The target was a glutamine amidotransferase domain-containing protein from Porphyromonas, or possibly one domain of it.

Target sequence: MKRILIINHHDSFVYNLVQIIRERTDCAYKFINTEDLDENLSLLKDYEYILLSPGPGHPEEFPHLIPTILRCVETHSILGVCLGMQAIALAFGGKIECLPKPKHGHKSRITISGNGSRKLFEGLSAPIFVARYHSWVVSKEHLPSCLSIDAYDEELNIAALSHKKYPICGVQFHPESVITEQGRAIIDNWLK

Starting minibinder: QKKEEKKITEEEYEKIKKEMNKKFLKKVDEIRKLVKSPEKADELQSIAEDEHHEAEKNLKKLL

Predicted structure:
């Protein structure tokens, strides 16, 4: 039985992400809002997997987000979605930058990097289409050497990244979106 | 089984639903303000409506 802690960062559609986990027969999960983590720090020991939800704004607006990543580097498997991926990049010394035009559910093709991990994308059919709901991207020029780029979007922004040593990865897109047809498979690959 | 799954009360459900509705309306406002093409804005709003409808349905499953 895989034990997953889902941490919500004020995401508009978070229950679509929760539902993907609920539909698995091999998982138990706990859902908390980021504000409740002070009262629930002991929960980190009870869950091997952490799912960091999307959310509005900048990752640093959530005081627990980056510290939780850093606390759990050596002990947990982490998937960061949208805001969560950006937080992973920042936690390891990367930077984020504002997009010229924000994305509001735009359908986008992604291309898997030949130099990164293929774990999240195993068994997926090309072309891979995803939903983008974001105003920020992780900077390629300031990407820490401990992170690899696993996928690019059509504008050559980072669509997925992972830590080279620890089971920590992120996606900029929304696997839980109605647009992201293969999104369940990406979550399943994380949990393999 | 999923014995650690926490159900929500009807009071919690209504509170969360109200918050989700506010966030959804803000997203529609942002689309209408920032997307110049009315046809594209209609398309993006329709997608946001589908996302919202699914999220409400999935929230209700926690009752």
């Amino acid at each position: 039985m895989k034990r997953i802690l889902i941490i919500n960062h004020h995401d508009s559609f978070v229950y679509n992400l929760v539902q993907i986990i609920r539909e698995r027969t091999d998982c138990a999960y706990k859902f908390i809002n980021t504000e409740d983590l002070d009262e629930n720090l002991s929960l980190l020991k009870d869950y091997e997997y952490i799912l960091l939800s999307p959310g509005p704004g900048h990752p640093e607006e959530f005081p627990h987000l980056i510290p939780t990543i850093l606390r759990c580097v050596e002990t947990h498997s982490i998937l960061g979605v949208c805001l969560g991926m950006q937080a992973i990049a920042l936690a390891f010394g990367g930077k984020i930058e504002c997009l010229p035009k924000p994305k509001h559910g735009h359908k986008s093709r992604i291309t898997i990097s030949g130099n990164g991990s293929r774990k999240l994308f195993e068994g997926l059919s090309a072309p891979i289409f995803v939903a983008r709901y974001h105003s920020w991207v992780v900077s390629k020029e300031h990407l820490p050497s401990c992170l690899s780029i696993d996928a690019y979007d059509e504008e050559l922004n980072i669509a997925a990244l992972s830590h080279k040593k620890y089971p920590i990865c992120g996606v900029q897109f929304h696997p839980e979106s109605v647009i992201t047809e293969q999104g369940r498979a990406i979550i399943d690959n994380w949990l393999k | 089984q999923k014995k650690e799954e926490k159900k929500i009360t009807e009071e919690e459900y209504e509170k969360i639903k109200k918050e989700m509705n506010k966030k959804f309306l803000k997203k529609v406002d942002e689309i209408r303000k920032l997307v110049k093409s009315p046809e594209k804005a209609d398309e993006l709003q329709s997608i946001a409506e589908d996302e919202h409808h699914e999220a409400e349905k999935n929230l209700k499953k926690l009752l």

The target's site took in Phe13 and the helix bearing Tyr15, Asn16 and Arg22. On one side lay the strand around Tyr29, and on the other His104, Tyr133 and the loop from Glu176 to Ile179. All structures and binding outcomes here were computed, not measured. Each step edited the best binder so far, called the parent sequence.

The first step assessed Lys27Trp, in the binder's first helix, and the variant was predicted to perform like the parent sequence. Lysine had rested against the target's Phe13, whereas tryptophan lay against His104 and Tyr133. One contact apparently substituted for another, and the edit was not kept.

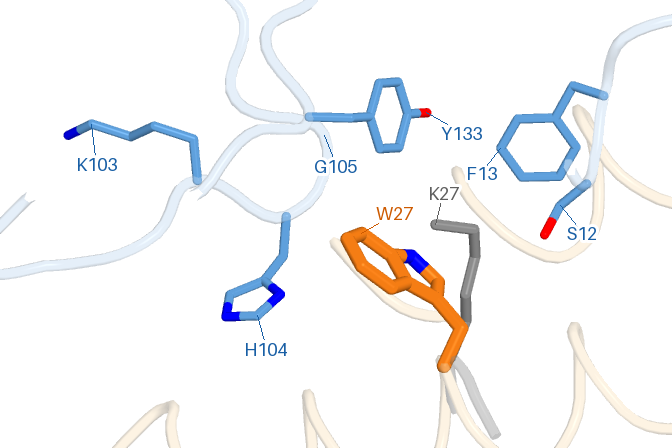
Lys27Trp near the target's Phe13, His104 and Tyr133, with the old side chain gray, the new one orange and target residues blue. These views use one predicted model apiece and draw its polar contacts as dashes; the description keeps to bonds found in a majority of the models.

The sequence containing Asp50Glu and Glu51Leu, in the second helix, was predicted to bind more loosely and could not be placed reliably. Asp50 had only grazed the target's Val178, but Glu51 had hydrogen-bonded to Tyr133, Ser177 and the Val178 backbone. Leucine's side chain cannot make those bonds, a likely cause, though neither edit was tested alone.

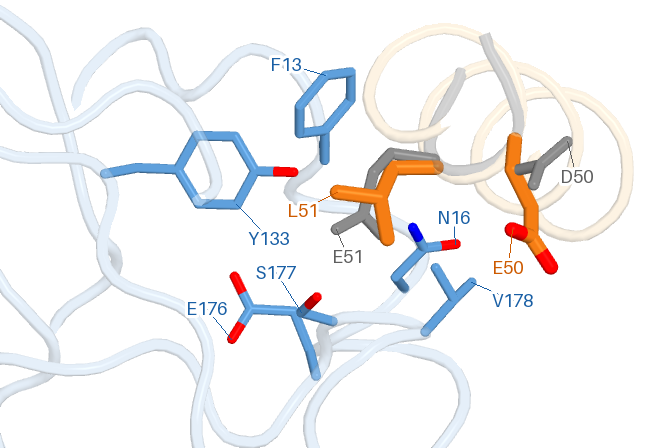
Asp50Glu and Glu51Leu, laid onto the parent's pose, near the target's Tyr133, Ser177 and Val178.

The predicted consequence of Leu59Asn for complex formation was a large loss. Leu59, late in the second helix, had packed against the target's Tyr15, and the variant had no dependable pose. A polar amide probably made a poor partner for the aromatic ring.

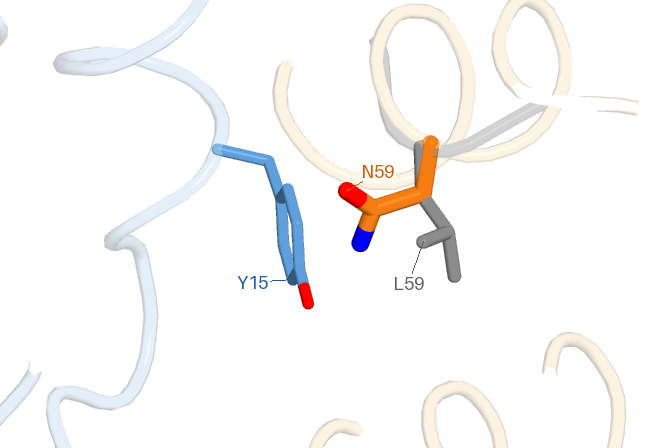
Leu59Asn, laid onto the parent's pose, beside the target's Tyr15.

After Asn58Thr, the predicted affinity was lower, and the binding position became uncertain. Asn58 had lain against the target's Tyr15 and Gln19 and hydrogen-bonded to Asn16. The shorter, branched threonine may have been unable to reproduce that fit.

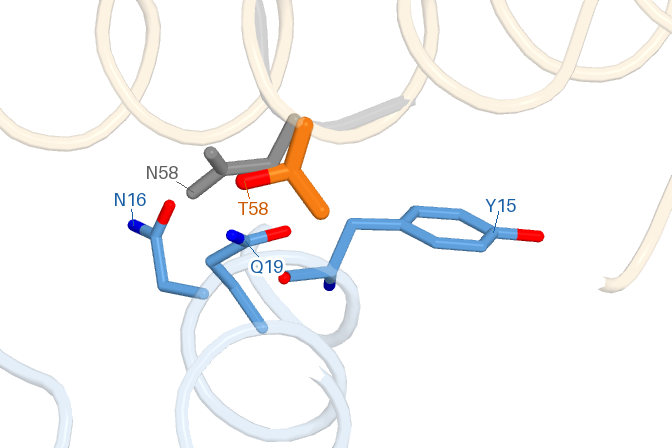
Asn58Thr, laid onto the parent's pose, near the target's Tyr15, Asn16 and Gln19.

Together, Glu5Lys and Lys40Gln pushed predicted binding sharply downward, leaving no trustworthy pose. Glu5, in the binder's N-terminal loop, had formed a salt bridge with the target's Arg22 and touched Tyr29, while Lys40 in the second helix had hardly reached His106. Placing a positive charge near Arg22 was a plausible cause, but the edits were not separated.

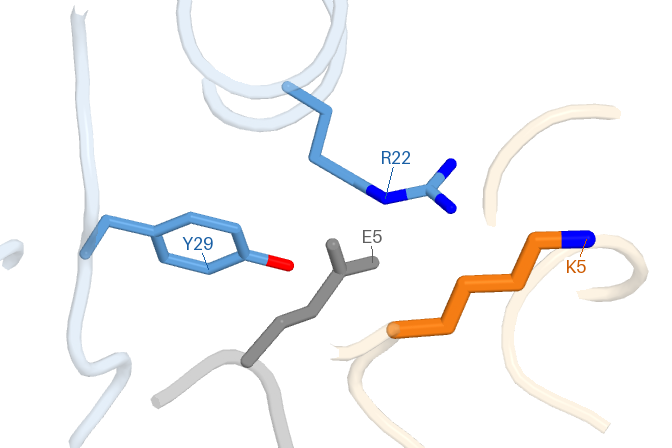
Glu5Lys, laid onto the parent's pose, near the target's Arg22 and Tyr29.

The Ala55Ser variant looked like a better binder in the predictions and became the parent sequence. Serine retained alanine's packing on the target's Phe13 and its backbone hydrogen bond to Asn16, and added a hydrogen bond to the Tyr15 backbone. A small hydroxyl seemed to suit this spot on the second helix. Elsewhere, the binder's Leu44 gained contact with Gly105, and its Lys6 no longer sat close to the target's like-charged Lys30.

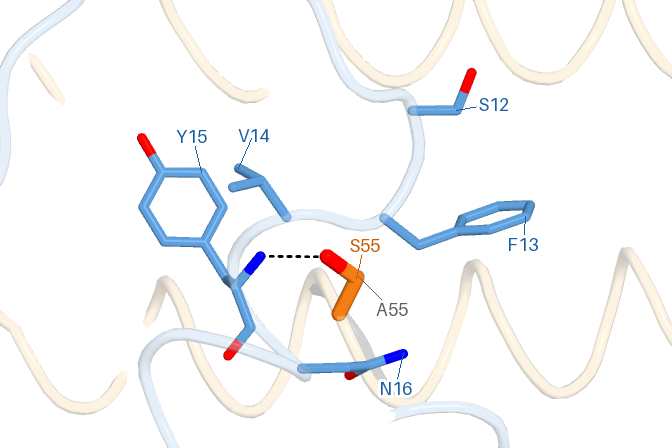
Ala55Ser beside the target's Phe13, Tyr15 and Asn16.

The next step assessed Ile47Gly, which underperformed the parent sequence in the predictions. Isoleucine had packed against the target's Ile179, while glycine only brushed Tyr133. Losing that hydrophobic contact probably mattered, and glycine also tends to destabilize helices.

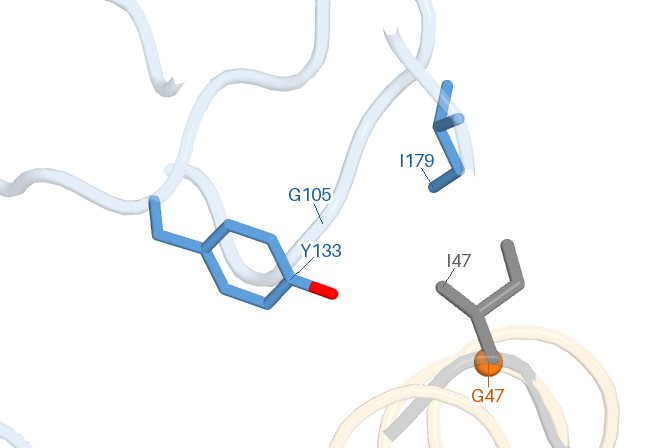
Ile47Gly near the target's Tyr133 and Ile179.

The sequence containing Asn58Ser and Leu59Tyr was expected to bind far more loosely, and no convincing pose emerged. Both original residues had packed on the target's Tyr15, with Asn58 also bonding to Asn16. Serine may have been too short or tyrosine too bulky.

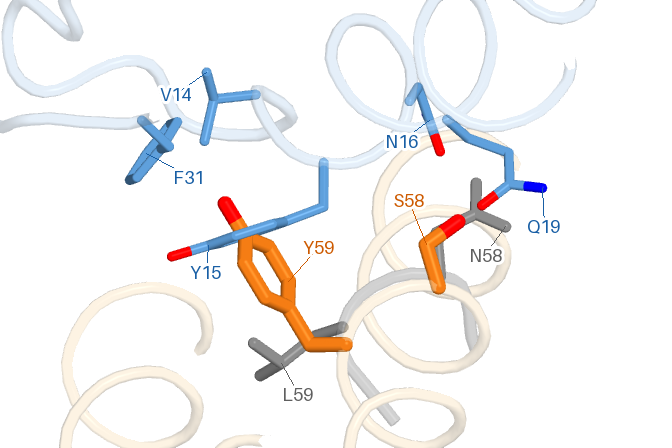
Asn58Ser and Leu59Tyr, laid onto the parent's pose, near the target's Tyr15, Asn16 and Gln19.

For Glu54Leu with Asn58Lys, the computed consequence was a loss in binding. The binder took a different pose, in which neither new residue touched the target consistently. Glu54's packing on the target's Val178 was gone, as was Asn58's bond to Asn16. This fitted a need for asparagine at position 58 without proving it.

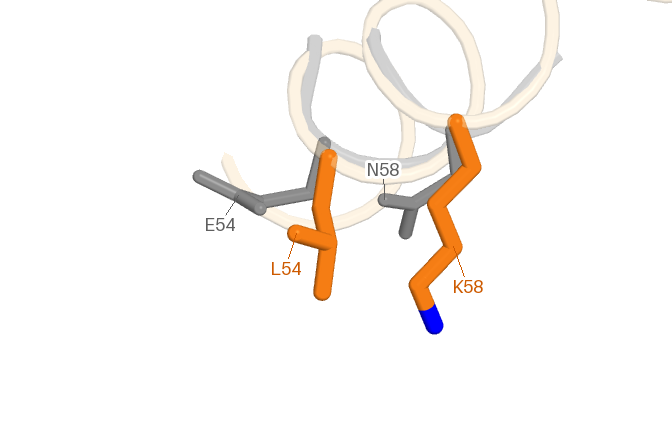
Glu54Leu and Asn58Lys, with the old binder laid onto the new pose and no target residue close enough to draw.

After Ala48Val and Glu54Arg, the predicted affinity was higher, and both edits entered the parent sequence. Valine lightly touched the target's His104 and Tyr133, as well as the Phe13 that alanine had grazed. Arginine kept glutamate's contact with Val178, added packing on Asn16 and hydrogen-bonded to the Glu176 backbone. Removing a negative charge near Glu176 may have helped, but neither edit could be credited alone.

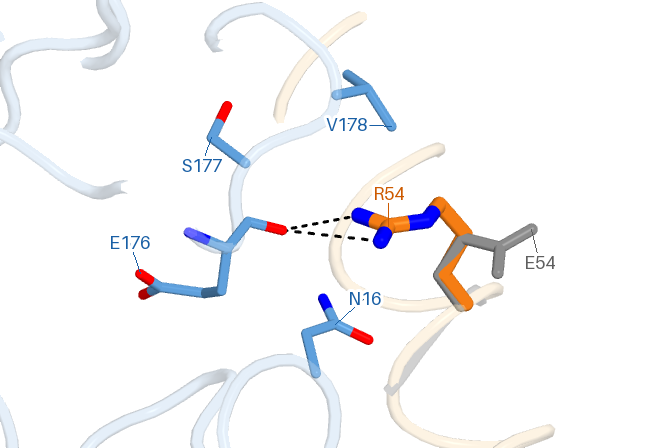
Glu54Arg near the target's Asn16, Glu176 and Val178.

Leu59Glu drove predicted binding steeply downward. Glutamate still lay against the target's Tyr15, but the binder's Leu62 lost contact with Arg22. A charged group was presumably a poor replacement for leucine's nonpolar surface.

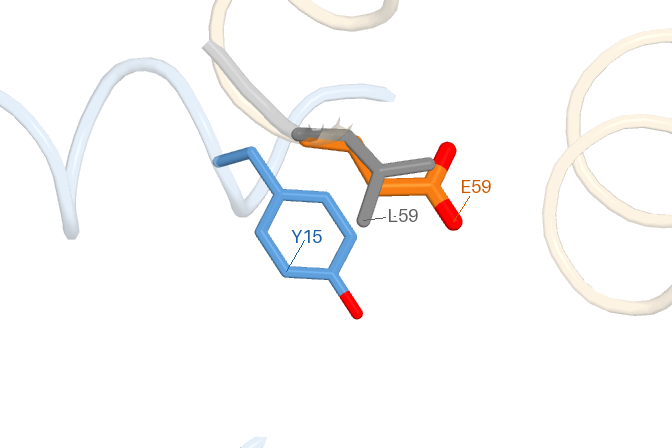
Leu59Glu beside the target's Tyr15.

The Leu59Gln variant looked like a much worse binder in the model. Again the contact with the target's Tyr15 persisted, while the binder's Leu62 parted from Arg22. Since glutamine is neutral, polarity or shape seemed a better explanation at this position than charge alone.

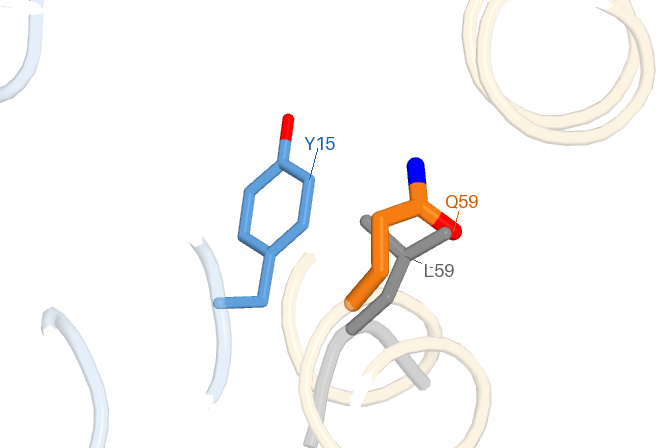
Leu59Gln beside the target's Tyr15.

When His52Trp was assessed, it was predicted to underperform the parent sequence. Both side chains, on the second helix, only skimmed the target's Phe13, so the larger ring added no real packing. The binder's Leu44 lost its contact with Gly105, but the contacts did not clearly explain the decline.

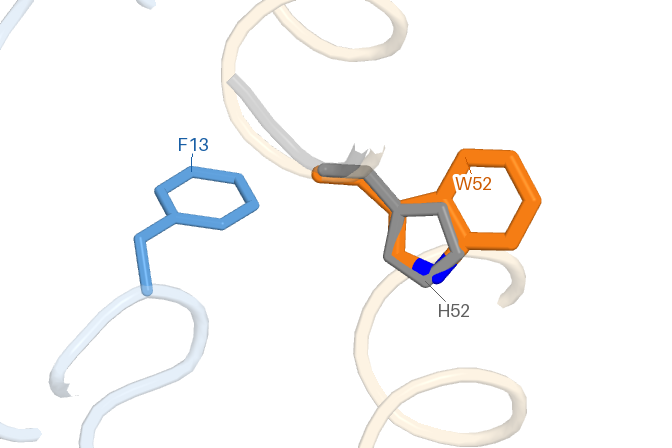
His52Trp near the target's Phe13.

The sequence containing Lys6Asn was predicted to bind much more tightly and became the parent sequence. Lysine had scarcely touched the target's Tyr29 and Phe31, whereas asparagine hydrogen-bonded to the backbone of both and packed on Tyr29. An amide can both donate and accept hydrogen bonds, which probably helped fasten the binder's loop to this strand. The binder's Lys61 also gained a backbone hydrogen bond with Arg22, while its Glu5 gave up the salt bridge there.

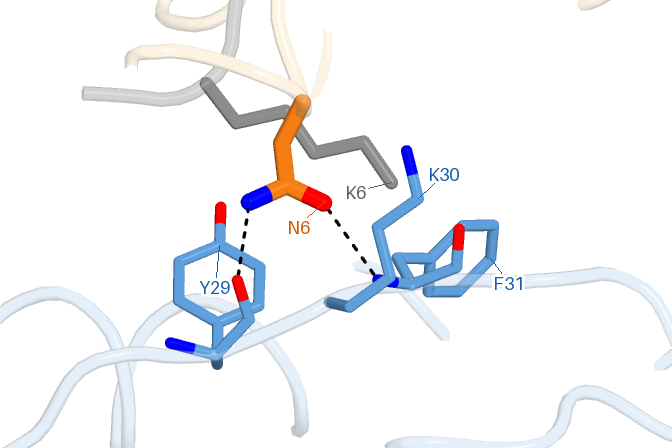
Lys6Asn beside the target's Tyr29, Lys30 and Phe31.

Glu5Gln made essentially no difference to predicted complex formation and was not kept. Glutamine preserved the backbone hydrogen bond with the target's Lys30, packed against that residue and bonded to Tyr47, while the binder's Lys61 lost its bond with Arg22. With the salt bridge already gone, a negative charge here appeared unnecessary.

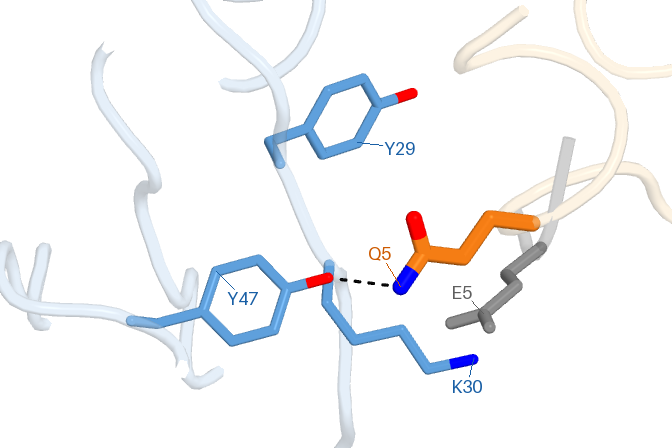
Glu5Gln near the target's Tyr29, Lys30 and Tyr47.

After Glu51Arg and Leu59Val, the predicted affinity was far lower. Arginine formed a salt bridge with the target's Glu176 and a hydrogen bond to His174, but lost glutamate's bonds to Tyr133, Ser177 and Val178. The smaller valine still touched Tyr15. The binder's Ile31 lost contact with His104, and its Leu44 with Gly105 and His106. Either edit could have been responsible.

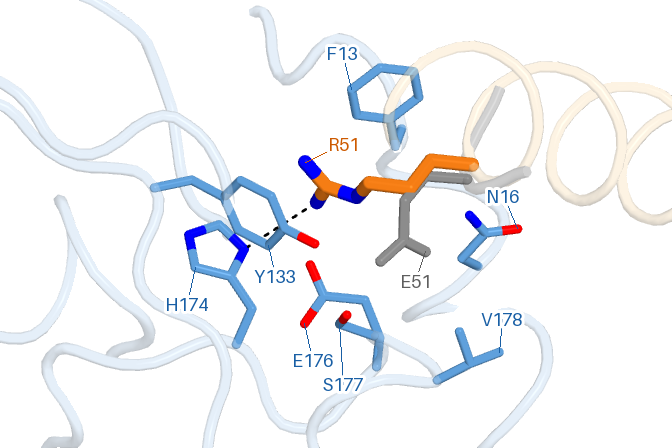
Glu51Arg near the target's Tyr133, His174, Glu176 and Ser177.

Lys2Trp left predicted binding about where it was and was not carried forward. At the tip of the binder's loop, lysine had grazed the target's Cys27 and Ala28, while tryptophan packed on Ala28 and Tyr29. Extra packing at a potentially flexible terminus seemed to count for little.

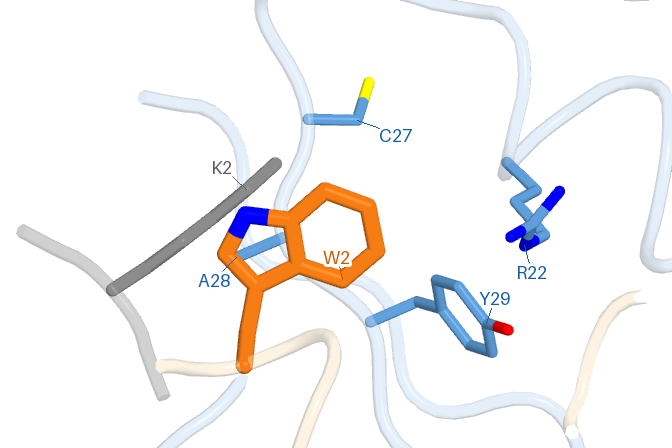
Lys2Trp near the target's Cys27, Ala28 and Tyr29, with the old binder laid onto the new pose.

The Arg54Ser variant looked neither better nor worse in the predictions, so arginine stayed. Serine hydrogen-bonded to the target's Asn16 but gave up the Val178 packing and the Glu176 backbone bond, while the binder's Val48 and Glu51 packed onto Tyr133. Arginine's particular contacts therefore appeared replaceable.

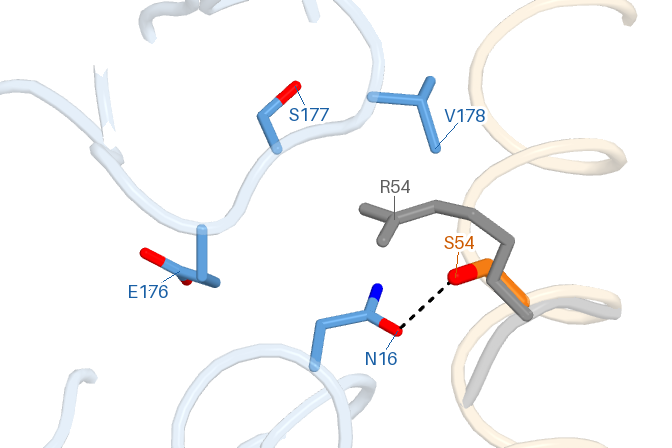
Arg54Ser near the target's Asn16, Glu176 and Val178.

The best design carried Lys6Asn, Ala48Val, Glu54Arg and Ala55Ser. It had a confidently modelled interface and was predicted to bind far better than the starting design.

Final sequence: QKKEENKITEEEYEKIKKEMNKKFLKKVDEIRKLVKSPEKADELQSIVEDEHHRSEKNLKKLL

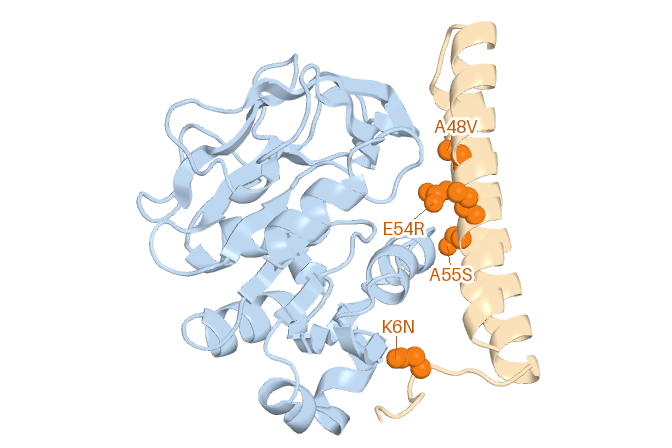
The final complex, with the target pale blue, the binder pale orange and the side chains that differ from the start as orange spheres.

Overall, the predictions favored nonpolar side chains on the target's hydrophobic surfaces, namely Leu59 against Tyr15 and Ile47 against Ile179. They also favored short polar side chains at hydrogen-bonding sites: Asn6 at the backbone of Tyr29 and Phe31, Ser55 at the Tyr15 backbone, and Asn58 at Asn16. Glu51 seemed worth keeping for its bonds to Tyr133, Ser177 and Val178, although it was only ever replaced alongside another edit. Binder positions 2, 27 and 54 tolerated quite different side chains, and position 5 accepted glutamine once Asn6 was present. The predictions argued most clearly against polar or charged residues at binder position 59, and also against glycine at 47, tryptophan at 52 and threonine at 58.